The target is the ribonuclease P protein component from Flavobacteriaceae.

Target sequence: MDQSLGIEQRLKNKILIGKLFSQGSSVSKYPLRLVYLKTEHNPETTIKVAVSVSKRSFKKAVDRNRIKRLIREVYRLNKILFTEQVAGESYAFIFLYTGREMPVFDELQNTLVKLSEKFKQQLNT

Starting nanobody, numbered sequentially along the chain: QLQLVESGGGLVQAGGSMRLSCAASRNLDFVPMGWHRQAPGKQRELVAKIFDDITDYADSVKGRFTISRDNTKNTVYLQMNSLKVEDTAVYYCAARDLLTHRDYWGQGTQVTVSS

Modelled complex:
């Protein structure tokens, strides 16, 4: 099981990010919201991921970067919960951190698991 | 609900500069913003968009236009340099709230570039 999250799995394509903003769907479980969009098939990378953190809630860049790093790590260790649901199709993901306090790993992991269940439900409707 | 109000439009000579402003009625966390324009007899087209630190531009304005935002004022700007007659259009501010999936548009501001 590959739990890596390399550069190729990070969402940096400006055009794709723009489509995700205009056309994306979402699921939420506080303090996370996932915005997602099905993209053109890429057999080497099924899901590309970005993370956004509120500058209003966290004014220091070091805090925002710490939250982003933590969310990426939790996702990296649990990405199978999402990749198994997309059946080899390619997706773009943005995780929005909507919390007001610094998160901890275990809380984010529990949230991500529940978020993956909502993602599965929404894909099957 | 998010309300958008554009300002800063008007008449400018070709080669000149102008800055448009779009004031939002609330904070812009998780709100991608953009500028569109519509010239007489043409379809509305995307000019520039911004989310967090990520910006993108239509090819026709790259190098001449800059989108930016000031989160303390809930305002997005479009700095337009080296203006051409073909930049004449009504410019619209647009937003998408990623938390509600709602789209919002301003009423538009006229930019006229004279030769």
């Amino acid at each position: 099981m590959d739990q890596s999250l390399g550069i190729e799995q990070r969402l940096k394509n400006k055009i794709l990010i723009g489509k995700l903003f205009s056309q994306g769907s979402s699921v939420s479980k506080y303090p996370l919201r996932l915005v997602y969009l099905k993209t053109e098939h890429n057999p080497e990378t099924t899901i590309k991921v970005a993370v956004s953190v509120s500058k209003r809630s966290f004014k220091k860049a070091v805090d925002r970067n710490r939250i982003k790093r933590l969310i990426r790590e939790v996702y990296r260790l649990n990405k199978i919960l999402f990749t198994e649901q997309v059946a080899g199709e390619s997706y773009a993901f943005i995780f929005l951190y909507t919390g007001r306090e610094m998160p901890v790993f275990d809380e984010l992991q529990n949230t991500l698991v529940k978020l993956s269940e909502k993602f599965k439900q929404q894909l099957n409707t | 609900q998010l309300q958008l109000v554009e300002s800063g439009g008007g008449l400018v000579q070709a080669g000149g500069s102008m800055r448009l402003s779009c004031a939002a009625s609330r904070n812009l966390d998780f709100v991608p913003m953009g500028w569109h324009r519509q010239a007489p007899g043409k379809q509305r087209e995307l000019v520039a968009k911004i989310f967090d630190d990520i910006t993108d531009y239509a090819d026709s304005v790259k190098g001449r236009f800059t989108i930016s935002r000031d989160n303390t004022k809930n305002t997005v700007y479009l700095q337009m340099n080296s203006l051409k007659v073909e930049d004449t259009a009504v410019y619209y501010c647009a937003a998408r709230d990623l938390l509600t999936h709602r789209d919002y548009w301003g009423q538009g501001t006229q930019v006229t570039v004279s030769s």

All structures and binding outcomes described here come from computation, not measurement.

## Round 1: P32Y and L98W

The nanobody's Pro32, in CDR1, rests against the target's Phe21, and its Leu98, in CDR3, against the target's Leu96. With both replaced by large aromatics, the variant underperforms the starting design in silico. It has no reliable modelled pose, so contacts cannot show which mutation is responsible.

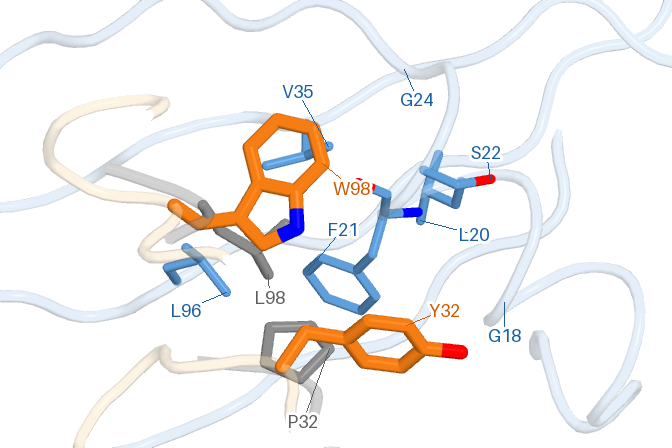
L98W and P32Y, with old side chains in gray, new ones in orange, and target residues including Phe21 and Leu96 in blue. Throughout, dashed lines are the polar contacts of just the one model drawn; the text counts only contacts that most of the models share.

## Round 2: I54E and L98E

Glutamate replaces both Ile54 in CDR2, which touches the target's Ile17, and Leu98, which touches the target's Leu96. Predicted binding is much weaker. No dependable complex emerges, but placing charges against two hydrophobic side chains is plausibly costly.

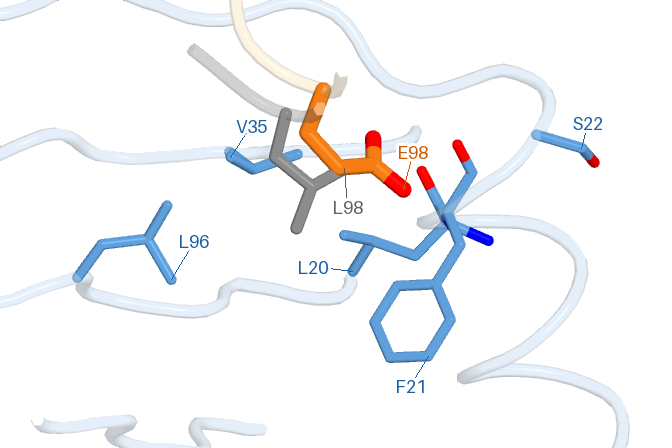
L98E near the target's Phe21, Val35 and Leu96, with the variant laid onto the earlier design's pose.

## Round 3: H101L

His101 in CDR3 lies against the target's Ser25 and hydrogen-bonds to its Ser26. Leucine here is computed to be favorable, and H101L is carried forward. Leu101 gives up the hydrogen bond but fits against both serines, suggesting that close packing on this strand matters more than the polar contact.

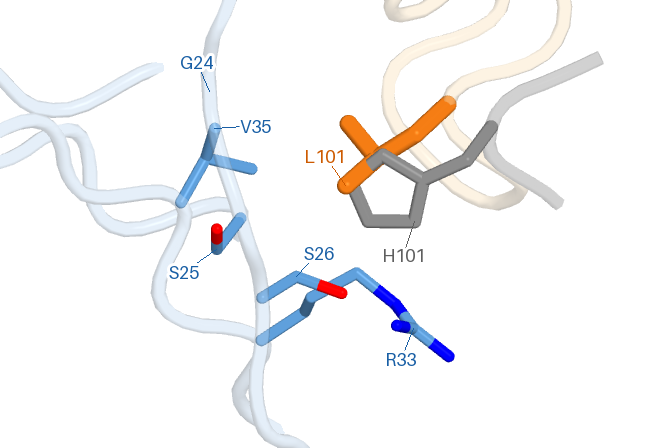
H101L beside the target's Ser25 and Ser26.

## Round 4: D29W and P32Y

In CDR1, Asp29 hydrogen-bonds to the target's Ser54 and to the backbone of its Lys55 and Arg56, while Pro32 meets the target's Phe21. Making both aromatic sends computed binding sharply down, and the pose becomes uncertain. Tryptophan cannot accept hydrogen bonds as aspartate does, which may contribute, although the two mutations cannot be separated.

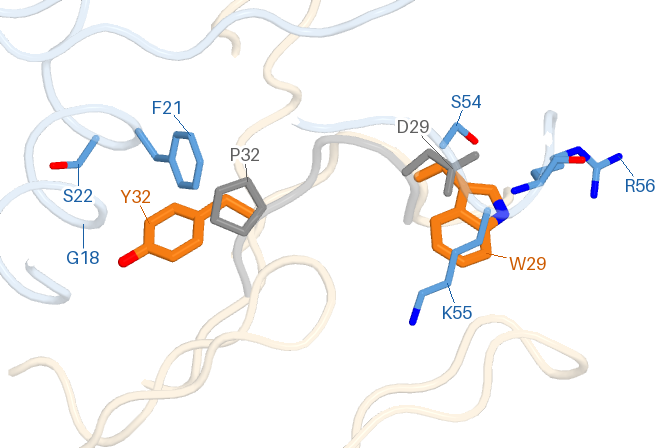
D29W and P32Y with the target's Phe21, Ser54, Lys55 and Arg56.

## Round 5: F30V and L99E

Phe30 in CDR1 nestles among the target's Ser52, Val53, Ser54 and Leu96. Leu99 in CDR3 hydrogen-bonds through its backbone to the target's Arg33. Changing them to valine and glutamate is expected to reduce affinity greatly. The new contacts cannot be trusted, but valine may be too small for the space the ring fills.

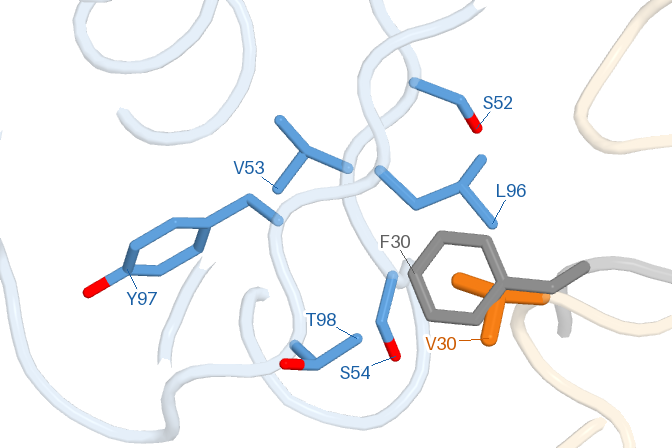
F30V among the target's Ser52, Val53, Ser54 and Leu96.

## Round 6: R96W

Arg96 in CDR3 leans on the target's Phe21 and Ser22, hydrogen-bonding to their backbone and that of Gly24. With tryptophan in its place, predicted binding is weaker. The indole touches the target's Leu20 and Phe21 without those bonds, and the nanobody's Ile54 slips off the target's Ile17. Arginine probably suits the exposed carbonyls at this helix end better.

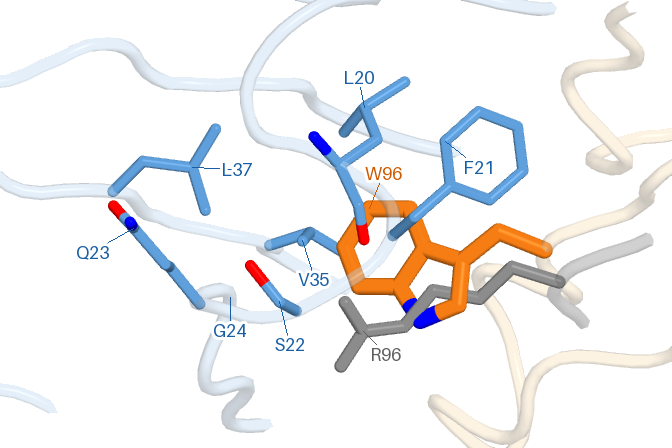
R96W near the target's Leu20, Phe21, Ser22 and Gly24.

## Round 7: F30Y

This mutation adds a hydroxyl to the nanobody's Phe30, the ring seated against the target's Ser52 to Ser54 and Leu96. The variant underperforms badly in silico and has no convincing pose. A snug site with little room for an extra polar group could explain this.

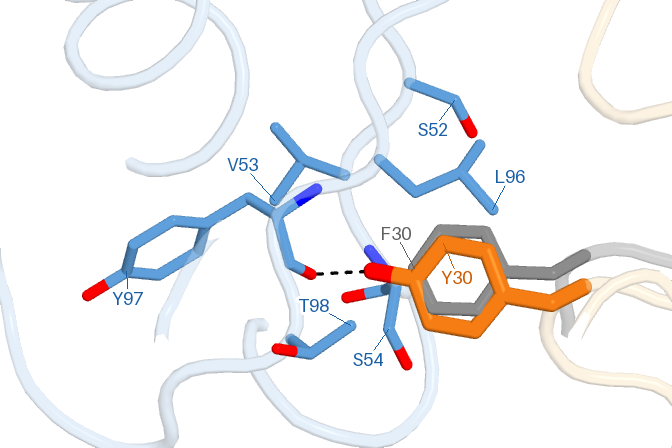
F30Y with the target's Ser52, Val53, Leu96 and Tyr97.

## Round 8: D52E

Asp52 in CDR2 hydrogen-bonds to the target's Ser52. Lengthening it to glutamate leaves predicted binding about the same, and aspartate stays. Glu52 makes the same bond, so either reach appears adequate.

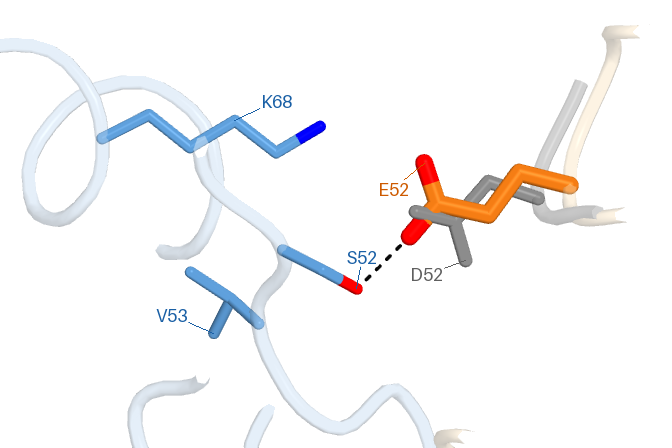
D52E near the target's Ser52, Val53 and Lys68.

## Round 9: D56I

Isoleucine replaces Asp56 in CDR2, which lies against the target's Lys14. Computed binding goes up substantially, making this the best design so far.

Ile56 still touches that lysine. Elsewhere, the nanobody's Phe30 reaches the target's Thr98, while its Lys49 and Arg96 stop packing against the target's Gly18 and Phe21, respectively. An acid beside a lysine looks attractive, but the aspartate shows no salt bridge. Isoleucine may suit the lysine's hydrocarbon stem while avoiding the cost of stripping water from a charge.

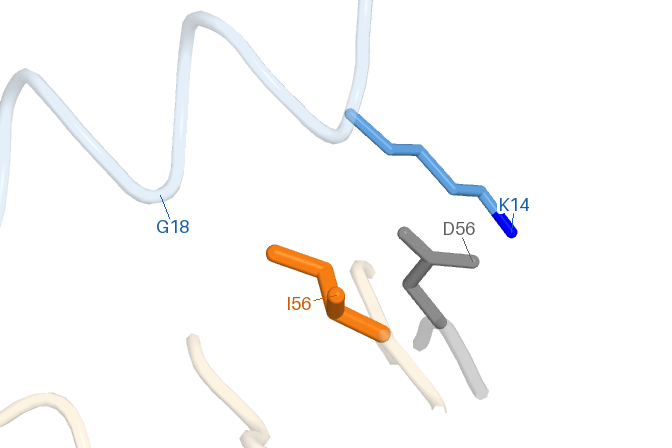
D56I beside the target's Lys14 and Gly18.

## Round 10: R96E and L99P

The nanobody's Arg96 bonds to the backbone of the target's Phe21, and its Leu99 backbone bonds to the target's Arg33. Substituting glutamate and proline is computed to be highly unfavorable, and the binding geometry is unresolved. Either could be responsible: glutamate cannot donate arginine's hydrogen bonds, and proline may distort the loop.

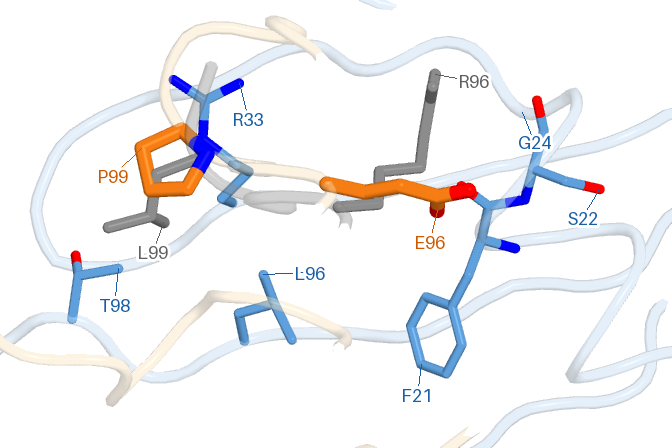
R96E and L99P with the target's Phe21, Ser22 and Arg33.

## Round 11: R96I and L99Q

The same CDR3 residues, bonded to the target's Phe21 and Arg33, now become isoleucine and glutamine. Predicted binding is far weaker. Gln99 keeps the backbone bond and rests against the target's Arg33, whereas Ile96 touches the target's Phe21 and Ser22 without hydrogen bonding. That points toward the missing arginine, though the pair does not isolate it.

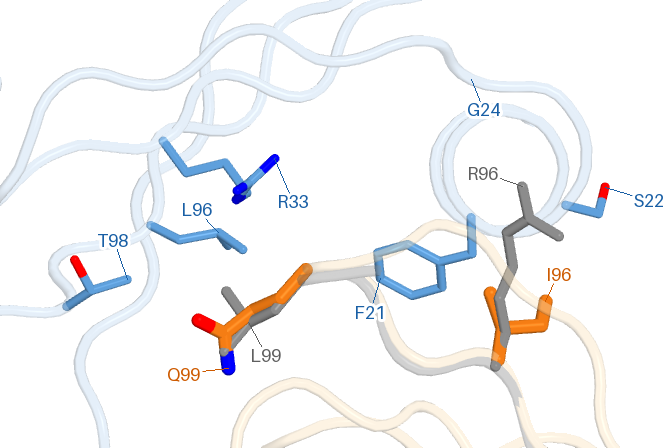
R96I and L99Q near the target's Phe21, Ser22 and Arg33.

## Round 12: N27D

Asn27 in CDR1 sits against the target's Arg56. Swapping in aspartate leaves computed binding essentially unchanged, so the mutation is not kept. Asp27 does add a salt bridge to that arginine, but competition from water may cancel the benefit.

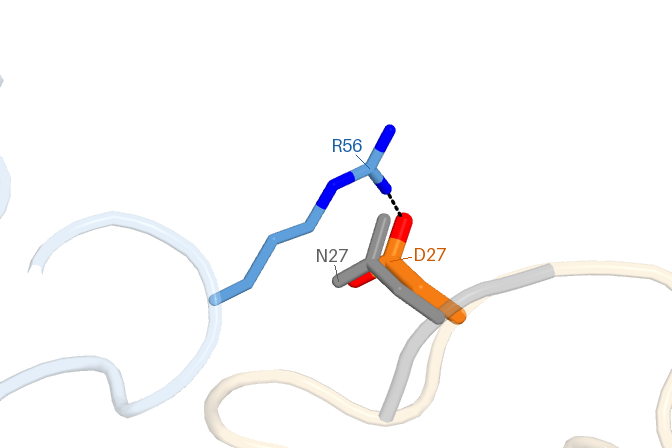
N27D beside the target's Arg56.

## Round 13: F51E

Phe51 in CDR2 spans the target's Phe21 and Ser52. Glutamate here is expected to reduce affinity severely. Glu51 retains only the Phe21 contact, and the target's Lys14 loses its bond to the nanobody's Thr55 backbone while gaining contact with the neighboring Ile54. A charge is probably a poor substitute for a ring on this aromatic surface.

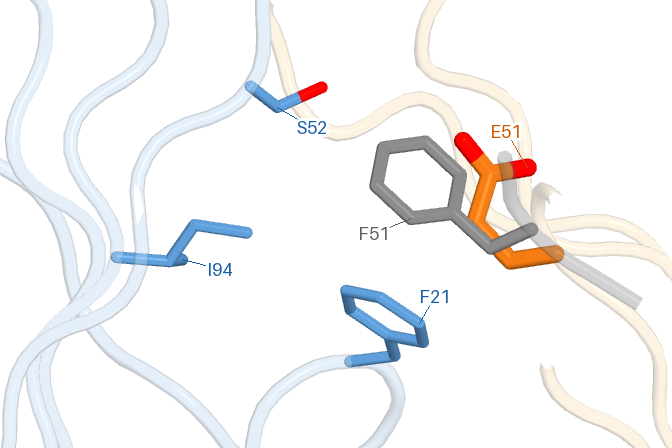
F51E with the target's Phe21, Ser52 and Ile94.

## Round 14: N27D and K49F

Asn27, next to the target's Arg56, again becomes aspartate. Phenylalanine also replaces CDR2's Lys49, which only grazes the target's Gly18, Phe21 and Ser22. The pair underperforms the best design so far in silico.

Asp27 forms its salt bridge, and Phe49 settles against the target's Phe21. Because N27D alone is neutral, K49F is the likely cause, though the contacts do not show why.

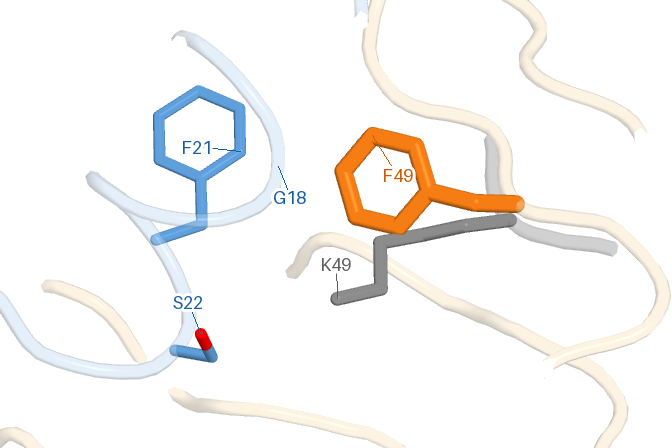
K49F near the target's Gly18, Phe21 and Ser22.

## Round 15: P32F and M33I

In CDR1, Pro32 touches the target's Phe21, while Met33 has no consistent target partner. With phenylalanine and isoleucine there, predicted binding is stronger, and both mutations are carried forward.

Phe32 meets the same target ring, and Ile33 still makes no lasting contact. Aromatic packing may help, as may a change in loop support, but neither mutation is tested alone. The earlier losses with P32Y also involve second mutations, so they do not show that this position rejects rings.

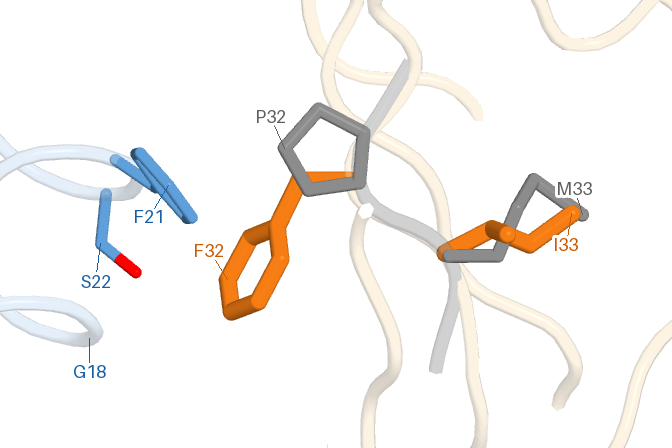
P32F and M33I with the target's Gly18, Phe21 and Ser22.

## Round 16: I56Y and R96Q

The nanobody's Ile56 now rests on the target's Ile17, and its Arg96 bonds to the backbone of the target's Phe21 and Ser22. When they become tyrosine and glutamine, computed binding goes down steeply.

Tyr56 finds no stable partner, and Gln96 merely touches the target's Phe21. CDR2 also loses a salt bridge to the target's Lys55 and a hydrogen bond to its Lys14. New contacts with the target's Arg56 and Val35 apparently cannot compensate.

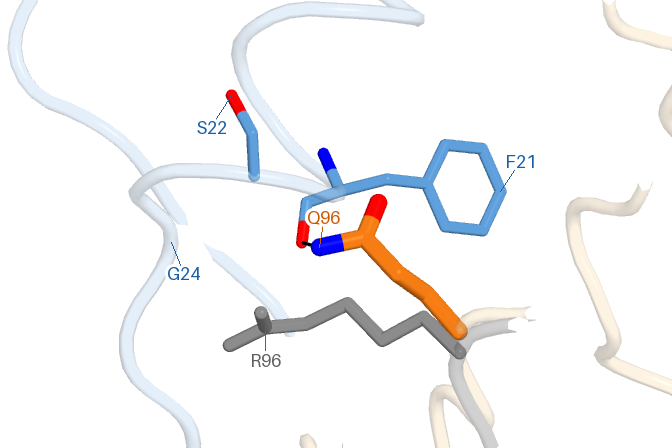
R96Q beside the target's Phe21, Ser22 and Gly24.

## Round 17: R96Y

Here the only change is tyrosine for Arg96, the hydrogen-bond donor to the target's Phe21 and Ser22 backbone. It is computed to be strongly unfavorable. Tyr96 contacts both residues but bonds to neither, while the nanobody's Asp29, Phe32 and Leu98 gain contacts. As with tryptophan, packing seems unable to replace arginine's hydrogen bonds.

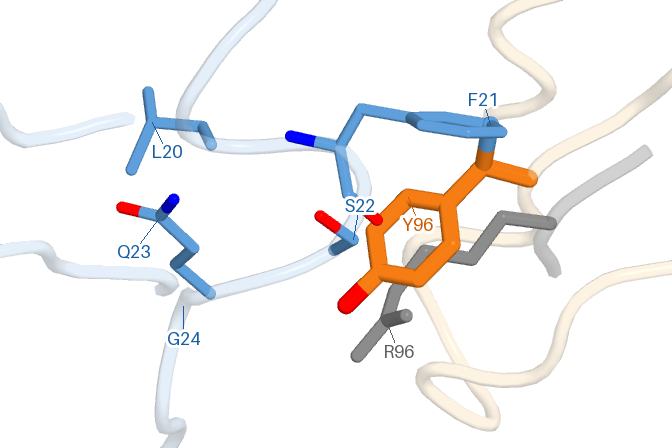
R96Y alongside the target's Leu20 through Gly24.

## Round 18: F30Y and L98Y

Tyrosines replace Phe30, which touches the target's Ser52 to Ser54, Leu96 and Thr98, and Leu98, now against the target's Phe21. The variant underperforms by a wide margin in silico.

Tyr30 hydrogen-bonds to the target's backbone at Ser52 and Tyr97, and Tyr98 does so at Phe21. However, the nanobody's Phe51 and Asp52 lose the target's Ser52, and its Asp53 loses the salt bridge to the target's Lys55. Accommodating the tyrosines may pull CDR2 out of position.

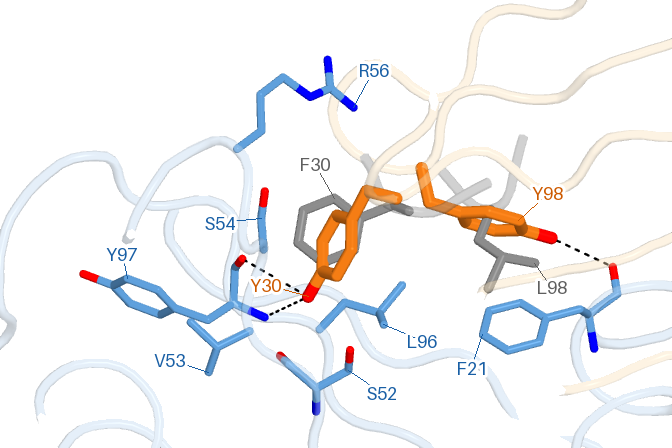
F30Y and L98Y with the target's Phe21, Ser52, Leu96 and Tyr97.

## Round 19: D53Y

Asp53 in CDR2 forms a salt bridge with the target's Lys55. With tyrosine there, predicted binding holds roughly level, and the mutation is not kept. Tyr53 just brushes the target's Lys68. The nanobody's Asp52 leaves the target's Ser52 and takes over the salt bridge, which may offset the loss.

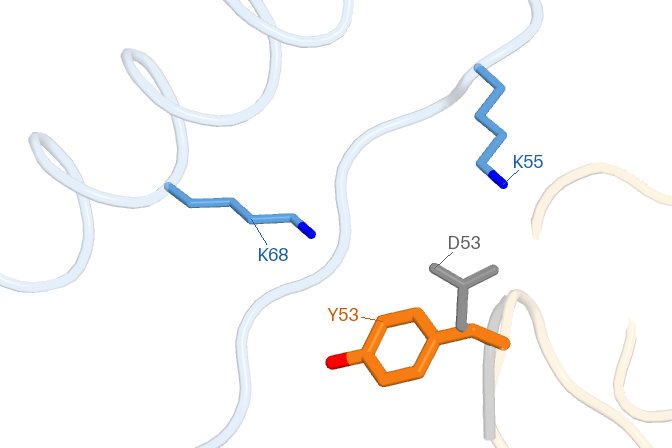
D53Y near the target's Lys55 and Lys68.

## What this target wants from a binder

The best design overall carries P32F, M33I, D56I and H101L, and its predicted binding is much stronger than that of the start, with a confidently modelled interface.

Final sequence: QLQLVESGGGLVQAGGSMRLSCAASRNLDFVFIGWHRQAPGKQRELVAKIFDDITIYADSVKGRFTISRDNTKNTVYLQMNSLKVEDTAVYYCAARDLLTLRDYWGQGTQVTVSS

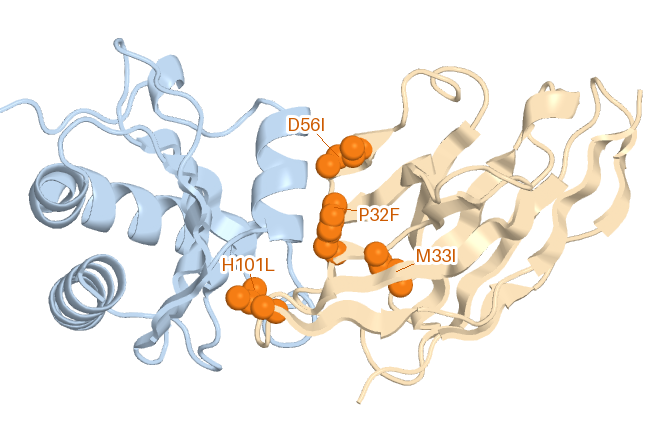
The final complex, with the target in pale blue, the nanobody in pale orange, and side chains that differ from the start as orange spheres.

The predictions favor hydrophobic packing across the target's helix and nearby strands. The nanobody's Phe32, Phe51 and Leu98 gather around the target's Phe21, its Ile54 and Ile56 cover the target's Ile17, and its Leu101 lies on the target's Ser25. Isoleucine in place of aspartate at 56 gives the largest predicted gain. At nanobody position 30, between the target's Ser52 to Ser54 stretch and Leu96, phenylalanine is strongly favored even over tyrosine.

Among polar contacts, the predictions most clearly favor arginine at nanobody position 96, donating hydrogen bonds to the end of the target's helix. The nanobody's Asp29 and the backbones of its Thr55 and Leu99 add further bonds, although their individual value is untested. Nanobody positions 27, 52 and 53 each tolerate the one substitution tried, and an extra salt bridge brings no clear computed benefit.

The predictions argue against replacing the nanobody's Arg96 or Phe30, putting acids at its hydrophobic contacts, and probably placing phenylalanine at 49. Larger rings at 29, 56 and 98 also warrant caution, though they appear only in paired mutations.